# Fitting a nanobody to a DUF3221 domain-containing protein

A surface that mixes leucines and aromatic rings with charged side chains poses a chemical problem. A binder must cover the nonpolar groups while leaving the polar ones either a partner or access to water. Our site, on a DUF3221 domain-containing protein from *Chryseomicrobium aureum*, is such a surface, spread over helix, strand and loop.

Target sequence: MKMQWLYILVVIFFLAGCQQSTQGNDEMDYLTYEGTIAAVEDGRFLVVNGASEDDIETLEPLEIVLKHNKGVWFTYEALDELSTGMTVRVMHEGSEDSLPGYGEAVEVEVLQDVD

Starting nanobody sequence: EVQLVESGGGLVQPGGSLRLSCAASGRTFGTYIMGWYRQAPGKGRELVAGILNTSGFAGYADSVKGRFTISRDNAKNTLYLQMNSLRPEDTAVYYCAFIVFPKSGDPLRPYTYWGQGTLVTVSS

The two are predicted to dock like this:
């Protein structure tokens, strides 16, 4: 344990009441991907930026990817909380440069649930 | 195993047309996208157009919509890209690719068969 870690904790409580580090340091800077869930399957879910509710209702998942020329498969553990049609923000550390892309979700924020 | 061989690249003036061909040999099972990718100097590889083997649904990058047409001839096992109204920014190596989505094995990762590429140069 380094003494400098203790000094950082003391400063955090001074004004804003935040427990944040003071700069972009060794803390993981996650990327984000926003879009509509087009599919949920074994161990993964597909997110397509710009996909509409009509797309979800009328097209197969890979057709949605082709229509928008976008999309990323994310692996994730908490799939039972996710459904097609949700608008989400996915936190991740990067995705493969393919179509659809492939990455690992660290956290998922639901921006708009399905009715 | 699938092998893909591209042809039809060349030098063309702005506003011109080219038709790329991709002869496929071998067989792949399941769902796959038959696609044309391009890579300009110093840039990443991007999907230009793709067609889904199951439905025949075709999709295009915004930069080529209305100018390029992907098609296939299943009897000849050949994929085509008709490129019209070519612009200098279309200059790239064009690759035929099949992106395969296996039902088993490693279901978290599609894998891709690539051709060797054919150069398209659009220049005065």
């Amino acid at each position: 344990m380094k003494m400098q870690w203790l000094y950082i904790l003391v400063v955090i409580f001074f004004l804003a009441g935040c427990q944040q580090s003071t700069q972009g340091n060794d803390e993981m800077d996650y990327l984000t991907y926003e879009g509509t869930i087009a599919a949920v399957e074994d161990g993964r879910f597909l997110v397509v930026n710009g996909a509409s509710e009509d797309d979800i209702e009328t097209l197969e998942p890979l057709e949605i990817v082709l229509k928008h020329n976008k999309g990323v498969w994310f692996t994730y553990e908490a799939l039972d909380e996710l459904s097609t049609g949700m608008t989400v923000r996915v936190m991740h550390e990067g995705s493969e440069d393919s179509l659809p892309g492939y990455g690992e979700a660290v956290e998922v924020e639901v921006l708009q649930d399905v009715d | 195993e699938v092998q893909l061989v591209e042809s039809g690249g060349g030098l063309v003036q702005p506003g011109g047309s080219l038709r790329l061909s991709c002869a496929a040999s071998g067989r792949t099972f399941g769902t796959y996208i038959m696609g044309w990718y391009r890579q300009a100097p110093g840039k990443g590889r991007e999907l230009v157009a793709g067609i889904l083997n199951t439905s025949g649904f075709a999709g295009y990058a915004d930069s080529v919509k209305g100018r390029f047409t992907i098609s296939r001839d299943n009897a000849k096992n050949t994929l085509y890209l008709q490129m019209n109204s070519l612009r200098p920014e279309d200059t790239a190596v064009y690759y035929c690719a099949f992106i395969v989505f296996p039902k088993s094995g490693d279901p978290l990762r599609p894998y891709t068969y690539w051709g060797q590429g054919t150069l398209v140069t659009v220049s005065s």

All structures here are computed, and each change in binding is a model's prediction about the interface rather than a measurement. Residues are numbered sequentially along each chain, without an antibody numbering scheme.

At the start, the binder's CDR1 and CDR2 loops meet a helical patch that includes the target's Leu62, Glu63, Leu66 and Lys67. CDR3 reaches the target's Arg44, Glu96, Pro100 and Tyr102. Each step makes one substitution in the baseline, meaning the best design so far.

## Step 1: Isoleucine in place of Thr28

Carrying isoleucine in place of Thr28, the binder is predicted to attach with about equal firmness. Neither residue makes lasting contact with the target from this CDR1 position, so the extra nonpolar surface seems to have nothing to cover. The baseline keeps Thr28.

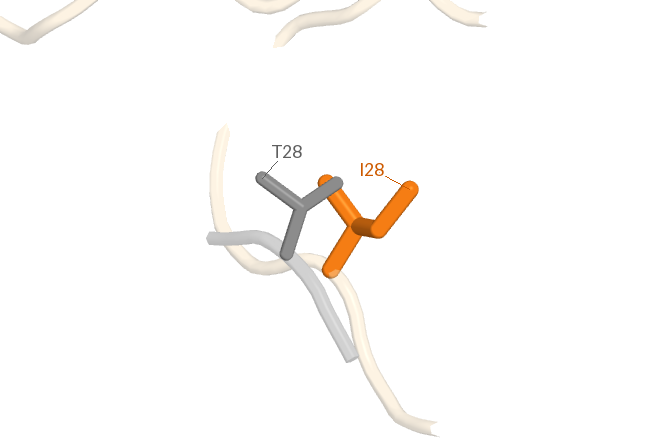
Isoleucine (new side chain, orange) replaces Thr28 (old side chain, gray), with no target residue (blue in these close-ups) near enough to draw. Each close-up shows one of several predicted models, with close polar atoms joined by dashes; some don't hold up in repeat predictions, and the text doesn't count them.

## Step 2: Alanine in place of Ile33

Alanine in place of Ile33, compared with the baseline, is predicted to reduce affinity sharply. This CDR1 isoleucine rests against the target's Leu66, and with alanine the model finds no reliable binding arrangement. A lone methyl group is probably too small to maintain the contact. Ile33 stays.

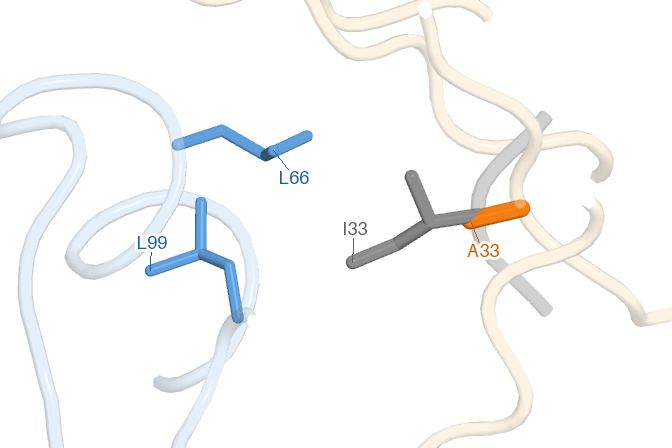
Alanine replaces Ile33, shown with the target's Leu66 and Leu99.

## Step 3: Lysine in place of Pro107

For lysine in place of Pro107, in CDR3, the computed effect on binding is neutral. The proline's backbone hydrogen-bonds to the target's Arg44, whereas lysine has no persistent contact. The backbone of the binder's Pro102 takes up a bond to Arg44, which may compensate, while the binder's Phe57 leaves the target's Leu59. The baseline is unchanged.

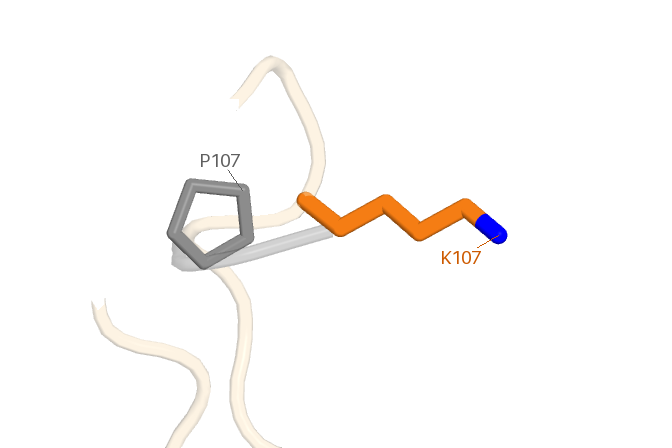
Lysine replaces Pro107, with no target residue within drawing range.

## Step 4: Leucine in place of Phe57

With leucine in place of Phe57, the binder is expected to attach far less firmly. The CDR2 ring spans four target residues: Leu59, Glu63, Leu66 and Lys67. The leucine variant cannot be placed with confidence. Charged side chains have nonpolar stems, and a broad ring plausibly covers these better than leucine can. Phe57 is retained.

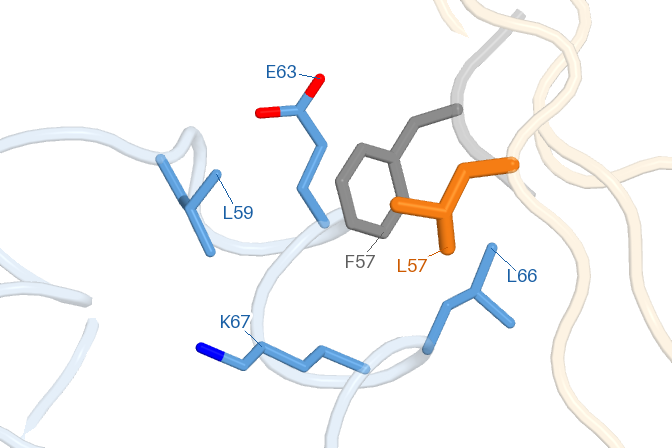
Leucine replaces Phe57, shown with the target's Leu59, Glu63, Leu66 and Lys67.

## Step 5: Methionine in place of Leu52

Methionine in place of Leu52 is predicted to lower affinity. This CDR2 leucine lies against the target's Leu62, and methionine reaches both Leu62 and Leu66. The added contact does not explain the loss, though ordering a more flexible side chain may carry a cost. Leu52 stays.

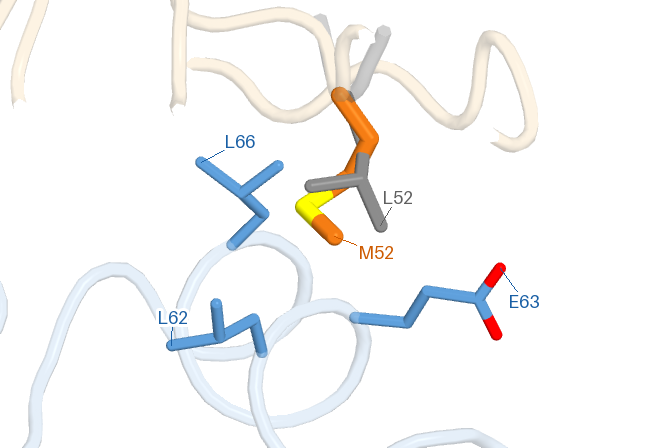
Methionine replaces Leu52, shown with the target's Leu62, Glu63 and Leu66.

## Step 6: Alanine in place of Leu52

The prediction for alanine in place of Leu52 is unfavorable. Leucine's contact with the target's Leu62 gives way to a complex of uncertain geometry. Removing three carbons probably leaves a gap beside the helix. The baseline again keeps leucine.

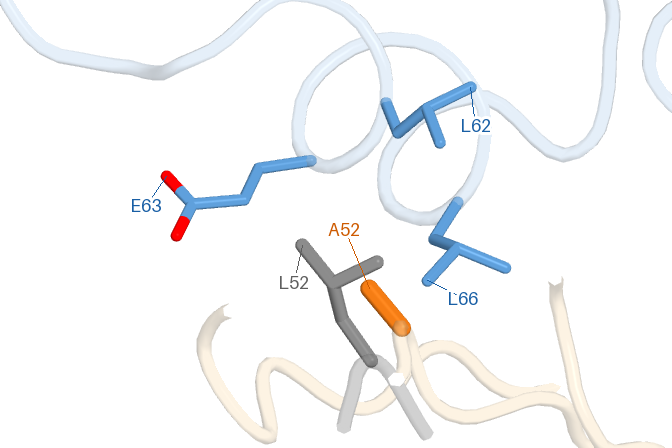
Alanine replaces Leu52, shown with the target's Leu62, Glu63 and Leu66.

## Step 7: Asparagine in place of Ser55

Bearing asparagine in place of Ser55, the binder should hold about as firmly, according to the model. Both residues hydrogen-bond from CDR2 to the target's Glu63, so either donor appears adequate.

Elsewhere, gains and losses seem to cancel. The binder's Tyr37 bonds to the backbone of the target's Leu99, and Leu52 extends to the target's Glu63 and Leu66, but the binder's Phe57 and Leu108 part from the target's Leu59 and Tyr102, respectively. Ser55 remains.

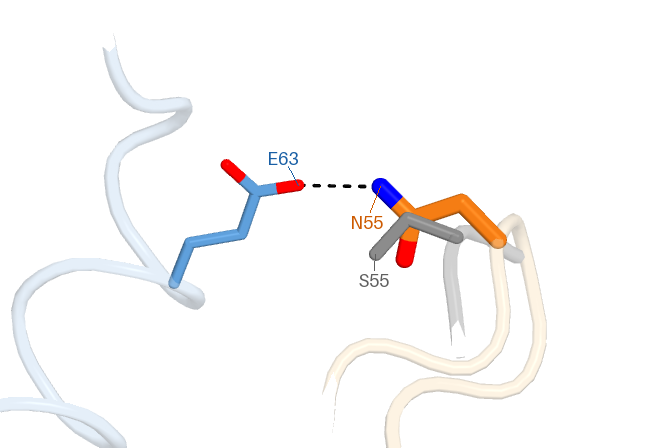
Asparagine replaces Ser55, shown with the target's Glu63.

## Step 8: Asparagine in place of Pro107

Asparagine in place of Pro107 is predicted to enhance affinity. Like lysine earlier, it makes no lasting target contact, and the backbone bond to the target's Arg44 passes to the binder's Pro102. The binder's Phe101 also gains the target's Trp73, while Phe57 and Leu108 lose the target's Leu59 and Tyr102, respectively.

The benefit is presumably indirect, perhaps a resettling of CDR3. Removing proline cannot be the whole explanation, since lysine does that without a predicted gain. Asn107 enters the baseline.

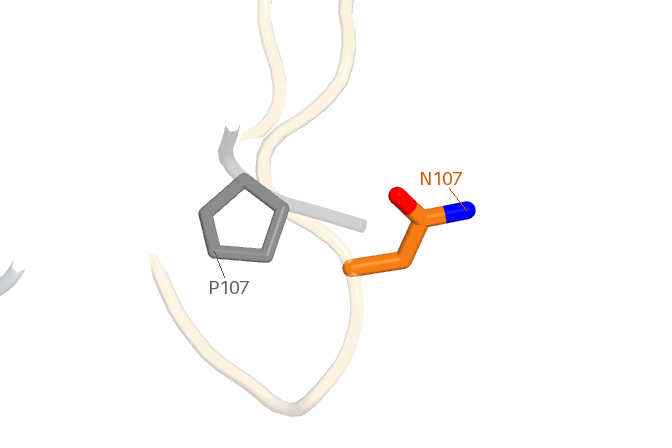
Asparagine replaces Pro107, with the old binder laid onto the new pose and no target residue close enough to show.

## Step 9: Tryptophan in place of Leu52

For tryptophan in place of Leu52, the computed verdict is strongly unfavorable. Leucine fits against the target's Leu62, but the tryptophan variant has no dependable placement. Its double ring is probably too bulky here. With alanine and methionine also falling short, shape seems to matter as well as nonpolar character. Leu52 is kept.

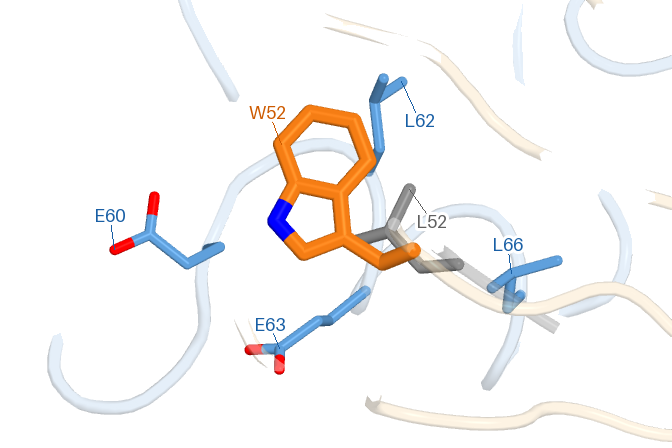
Tryptophan replaces Leu52, shown with the target's Glu60, Leu62, Glu63 and Leu66.

## Step 10: Lysine in place of Gly59

Carrying lysine in place of Gly59, the binder is predicted to attach much less firmly. This CDR2 glycine only grazes the target's Leu66. Lysine lies against the target's Leu66 and Lys67 and hydrogen-bonds to the Lys67 backbone, while the binder's Ile99 meets the target's Leu99.

These additions do not account for the loss, which may come from crowding or from bringing two positive charges together. Gly59 stays.

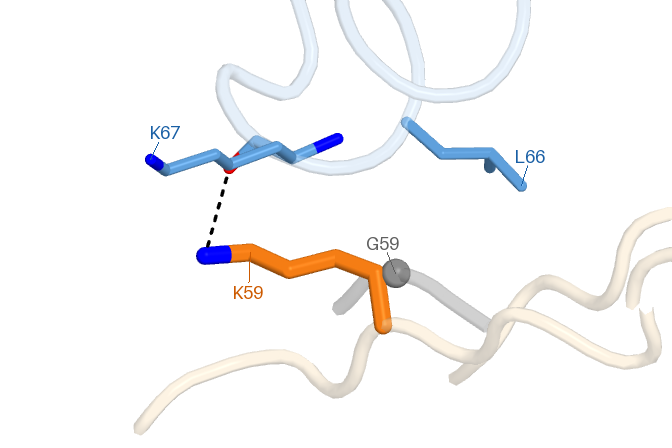
Lysine replaces the binder's Gly59, shown with the target's Leu66 and Lys67.

## Step 11: Histidine in place of Phe101

Histidine in place of Phe101 is predicted to raise affinity over the baseline. This CDR3 phenylalanine touches the target's Leu62, Trp73 and Pro100. Histidine gives up Trp73, retains the other two and adds a hydrogen bond to the backbone of the target's Leu99. A ring containing nitrogen may suit a spot where nonpolar side chains border exposed backbone. His101 is carried forward.

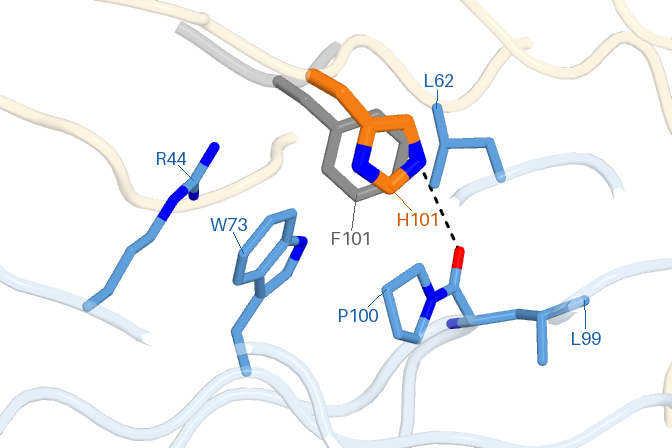
Histidine replaces Phe101, shown with the target's Arg44, Leu62, Trp73, Leu99 and Pro100.

## Step 12: Arginine in place of Ile33

The model judges arginine in place of Ile33 highly unfavorable for binding. Isoleucine sits against the target's Leu66, whereas arginine yields no trustworthy complex. A long, charged side chain is likely hard to accommodate against that nonpolar surface. The baseline keeps Ile33.

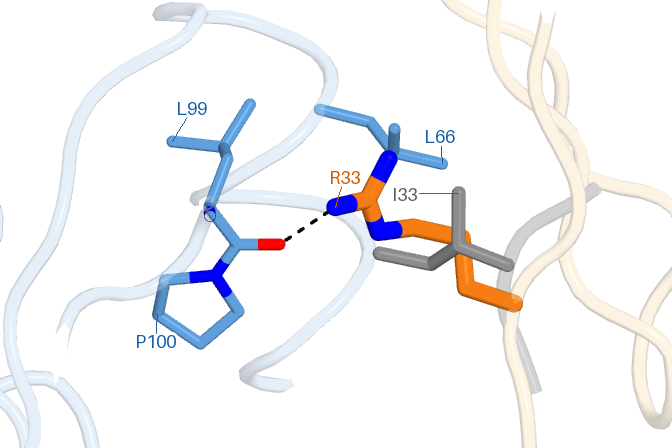
Arginine replaces Ile33, shown with the target's Leu66, Leu99 and Pro100.

## Step 13: Proline in place of Ala58

With proline in place of Ala58, the binder is expected to attach about as firmly as before. This CDR2 alanine has no sustained target contact, and proline merely brushes the target's Leu66. The backbone apparently tolerates proline's constraint, but so light a touch offers little. Ala58 remains.

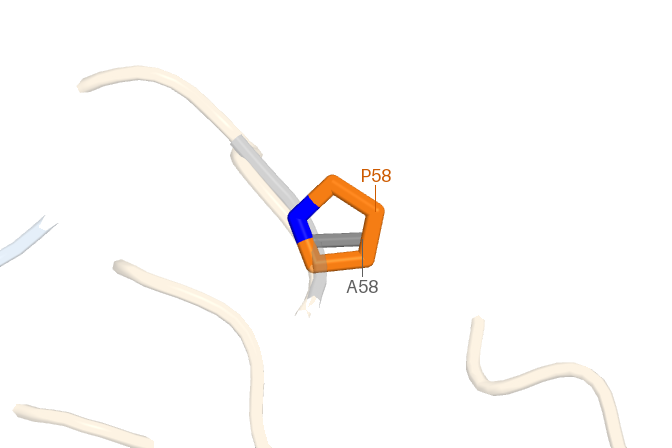
Proline replaces Ala58, with no target residue near enough to appear.

## Step 14: Threonine in place of Ile33

Threonine in place of Ile33 is predicted to improve affinity. Both contact the target's Leu66. Around them, the binder's framework residue Leu47 gains the target's Asn69, its Pro110 gains the target's Trp73 and Pro100, and His101 releases Pro100.

Threonine branches at the beta carbon, as isoleucine does, but is smaller. It may preserve a contact that alanine cannot, while letting the surfaces settle together. Thr33 joins the baseline.

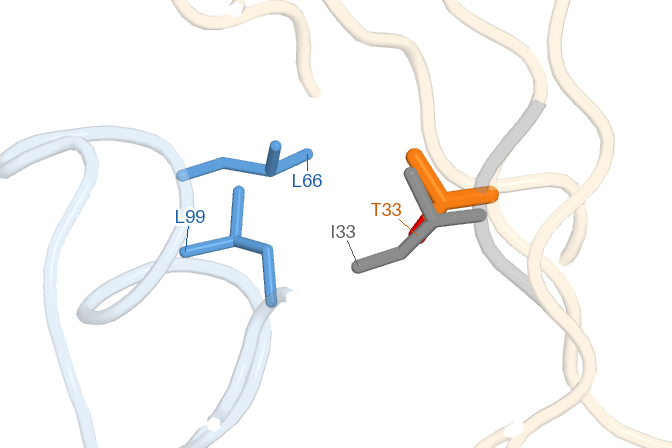
Threonine replaces Ile33, shown with the target's Leu66 and Leu99.

## Step 15: Arginine in place of Leu52

For arginine in place of Leu52, the predicted effect is markedly unfavorable. Leucine by now touches the target's Leu62, Glu63 and Leu66, and with arginine the binder's position becomes uncertain. Although Glu63 offers an opposite charge, the two target leucines probably call for a compact, nonpolar neighbor. Leu52 stays.

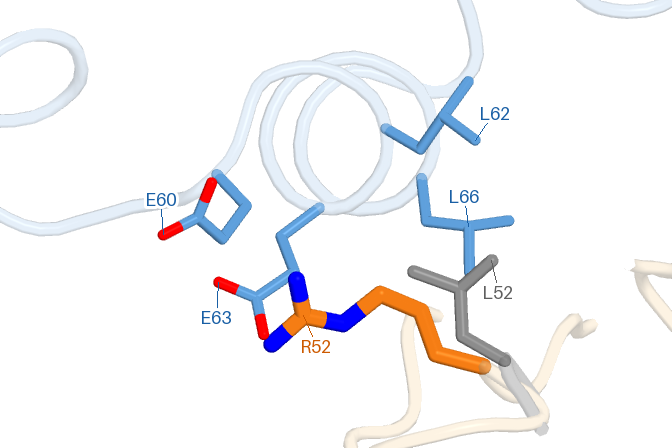
Arginine replaces Leu52 in the variant laid onto the earlier design's pose, with the target's Glu60, Leu62, Glu63 and Leu66.

## Step 16: Isoleucine in place of Phe57

Carrying isoleucine in place of Phe57, the binder is computed to hold far less firmly. The ring covers the target's Glu63, Leu66 and Lys67, while isoleucine reaches only Glu63. The binder's Pro110 also loses the target's Trp73 and Pro100. As with leucine, a branched aliphatic group seems unable to stand in for a flat ring. Phe57 is kept.

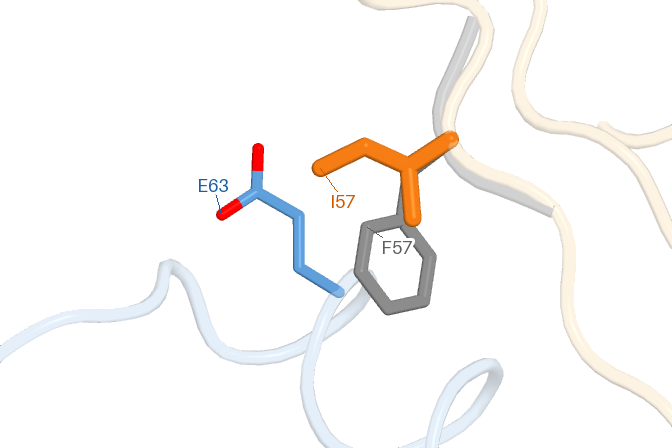
Isoleucine replaces Phe57, with the old binder laid onto the new pose and the target's Glu63 shown.

## Step 17: Serine in place of Gly59

Serine in place of Gly59, relative to the baseline, is predicted to enhance affinity. Where glycine only skims the target's Leu66, serine rests against it and hydrogen-bonds to its backbone. The binder's Ile99 gains the target's Leu99, while Phe57 gives up Leu66.

Lysine also forms a backbone bond from this position, so serine's advantage probably lies in making one with little bulk and no charge. Ser59 enters the baseline.

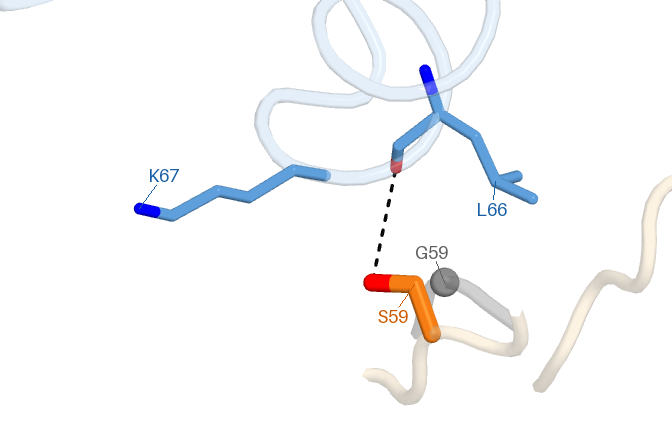
Serine replaces the binder's Gly59, shown with the target's Leu66 and Lys67.

## Step 18: Aspartate in place of Ser59

The predicted call on aspartate in place of Ser59 is strongly unfavorable. Aspartate touches the target's Leu66 and Lys67, but loses serine's backbone bond and forms no salt bridge. The binder's Phe57 regains Leu66 as Thr33 loses it.

A carboxylate cannot donate a hydrogen bond to a backbone carbonyl, and is costly to take out of water. Since both charges fare poorly here, the position appears to prefer a small, neutral residue. Ser59 stays.

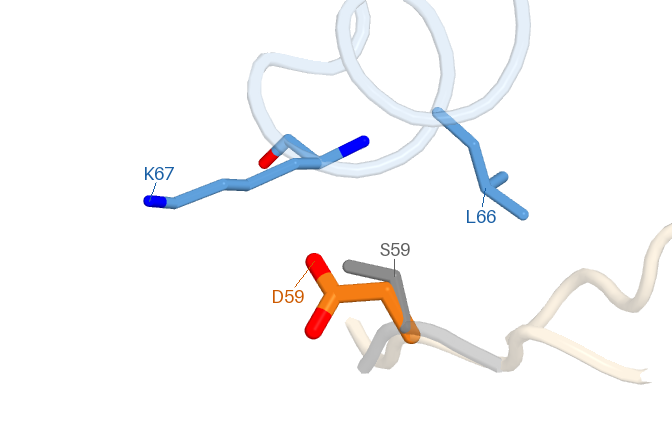
Aspartate replaces the binder's Ser59, shown with the target's Leu66 and Lys67.

## Step 19: Asparagine in place of Arg109

With asparagine in place of Arg109, the binder is predicted to attach much more weakly. This CDR3 arginine forms a salt bridge with the target's Glu96 and lies against its Tyr102. Without it, the model settles on no convincing arrangement. Asparagine probably lacks both the reach and the charge required, although this substitution cannot separate the two. Arg109 is retained.

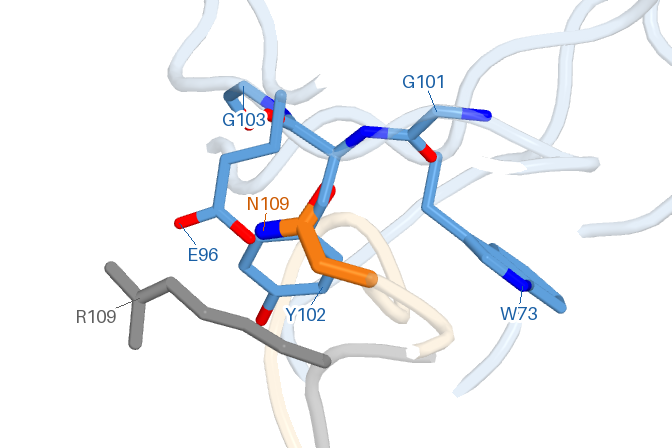
Asparagine replaces Arg109 in the variant laid onto the earlier design's pose, with the target's Trp73, Glu96, Gly101, Tyr102 and Gly103.

## The resulting design

The best design overall comes from step 17 and carries Thr33, Ser59, His101 and Asn107. It is predicted to bind far better than the starting nanobody, with a confidently modelled interface.

Final nanobody sequence: EVQLVESGGGLVQPGGSLRLSCAASGRTFGTYTMGWYRQAPGKGRELVAGILNTSGFASYADSVKGRFTISRDNAKNTLYLQMNSLRPEDTAVYYCAFIVHPKSGDNLRPYTYWGQGTLVTVSS

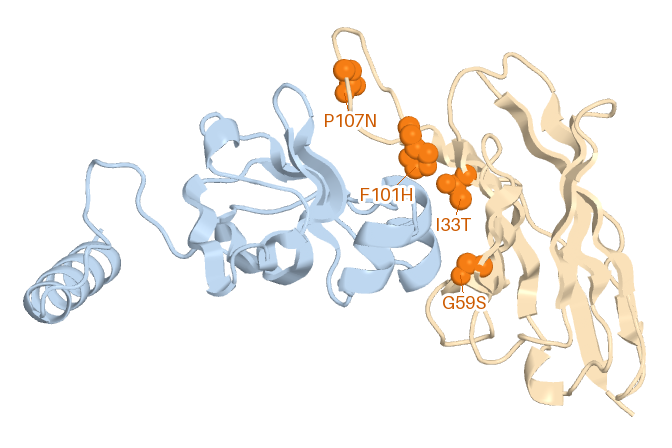
The final complex shows the target in pale blue, the binder in pale orange and the side chains that differ from the start as orange spheres.

## What this target wants from a binder

Against the target's helical patch, the predictions favor closely fitted side chains: leucine at binder position 52, an aromatic ring at 57 and a compact, branched threonine at 33. They favor a small, neutral hydrogen-bond donor at 59 for the backbone of the target's Leu66, and accept serine or asparagine at 55 for its Glu63.

In CDR3, they favor arginine at 109, facing the target's Glu96 and Tyr102, and histidine at 101. That histidine ends up against the target's Leu62, without the backbone bond it first makes. Asparagine at 107 seems to help indirectly. The binder's Pro102 and Leu108 hold the target's Arg44 through backbone hydrogen bonds, and Pro110 covers the target's Trp73, Pro100 and Tyr102, though none of these three binder positions is varied here.

The predictions argue against charged side chains at binder positions 33, 52 and 59, shrinking 33 or 52 to alanine, lengthening or enlarging 52, and giving up the ring at 57 or the arginine at 109. Across this site, they favor matching size and polarity over simply adding contacts.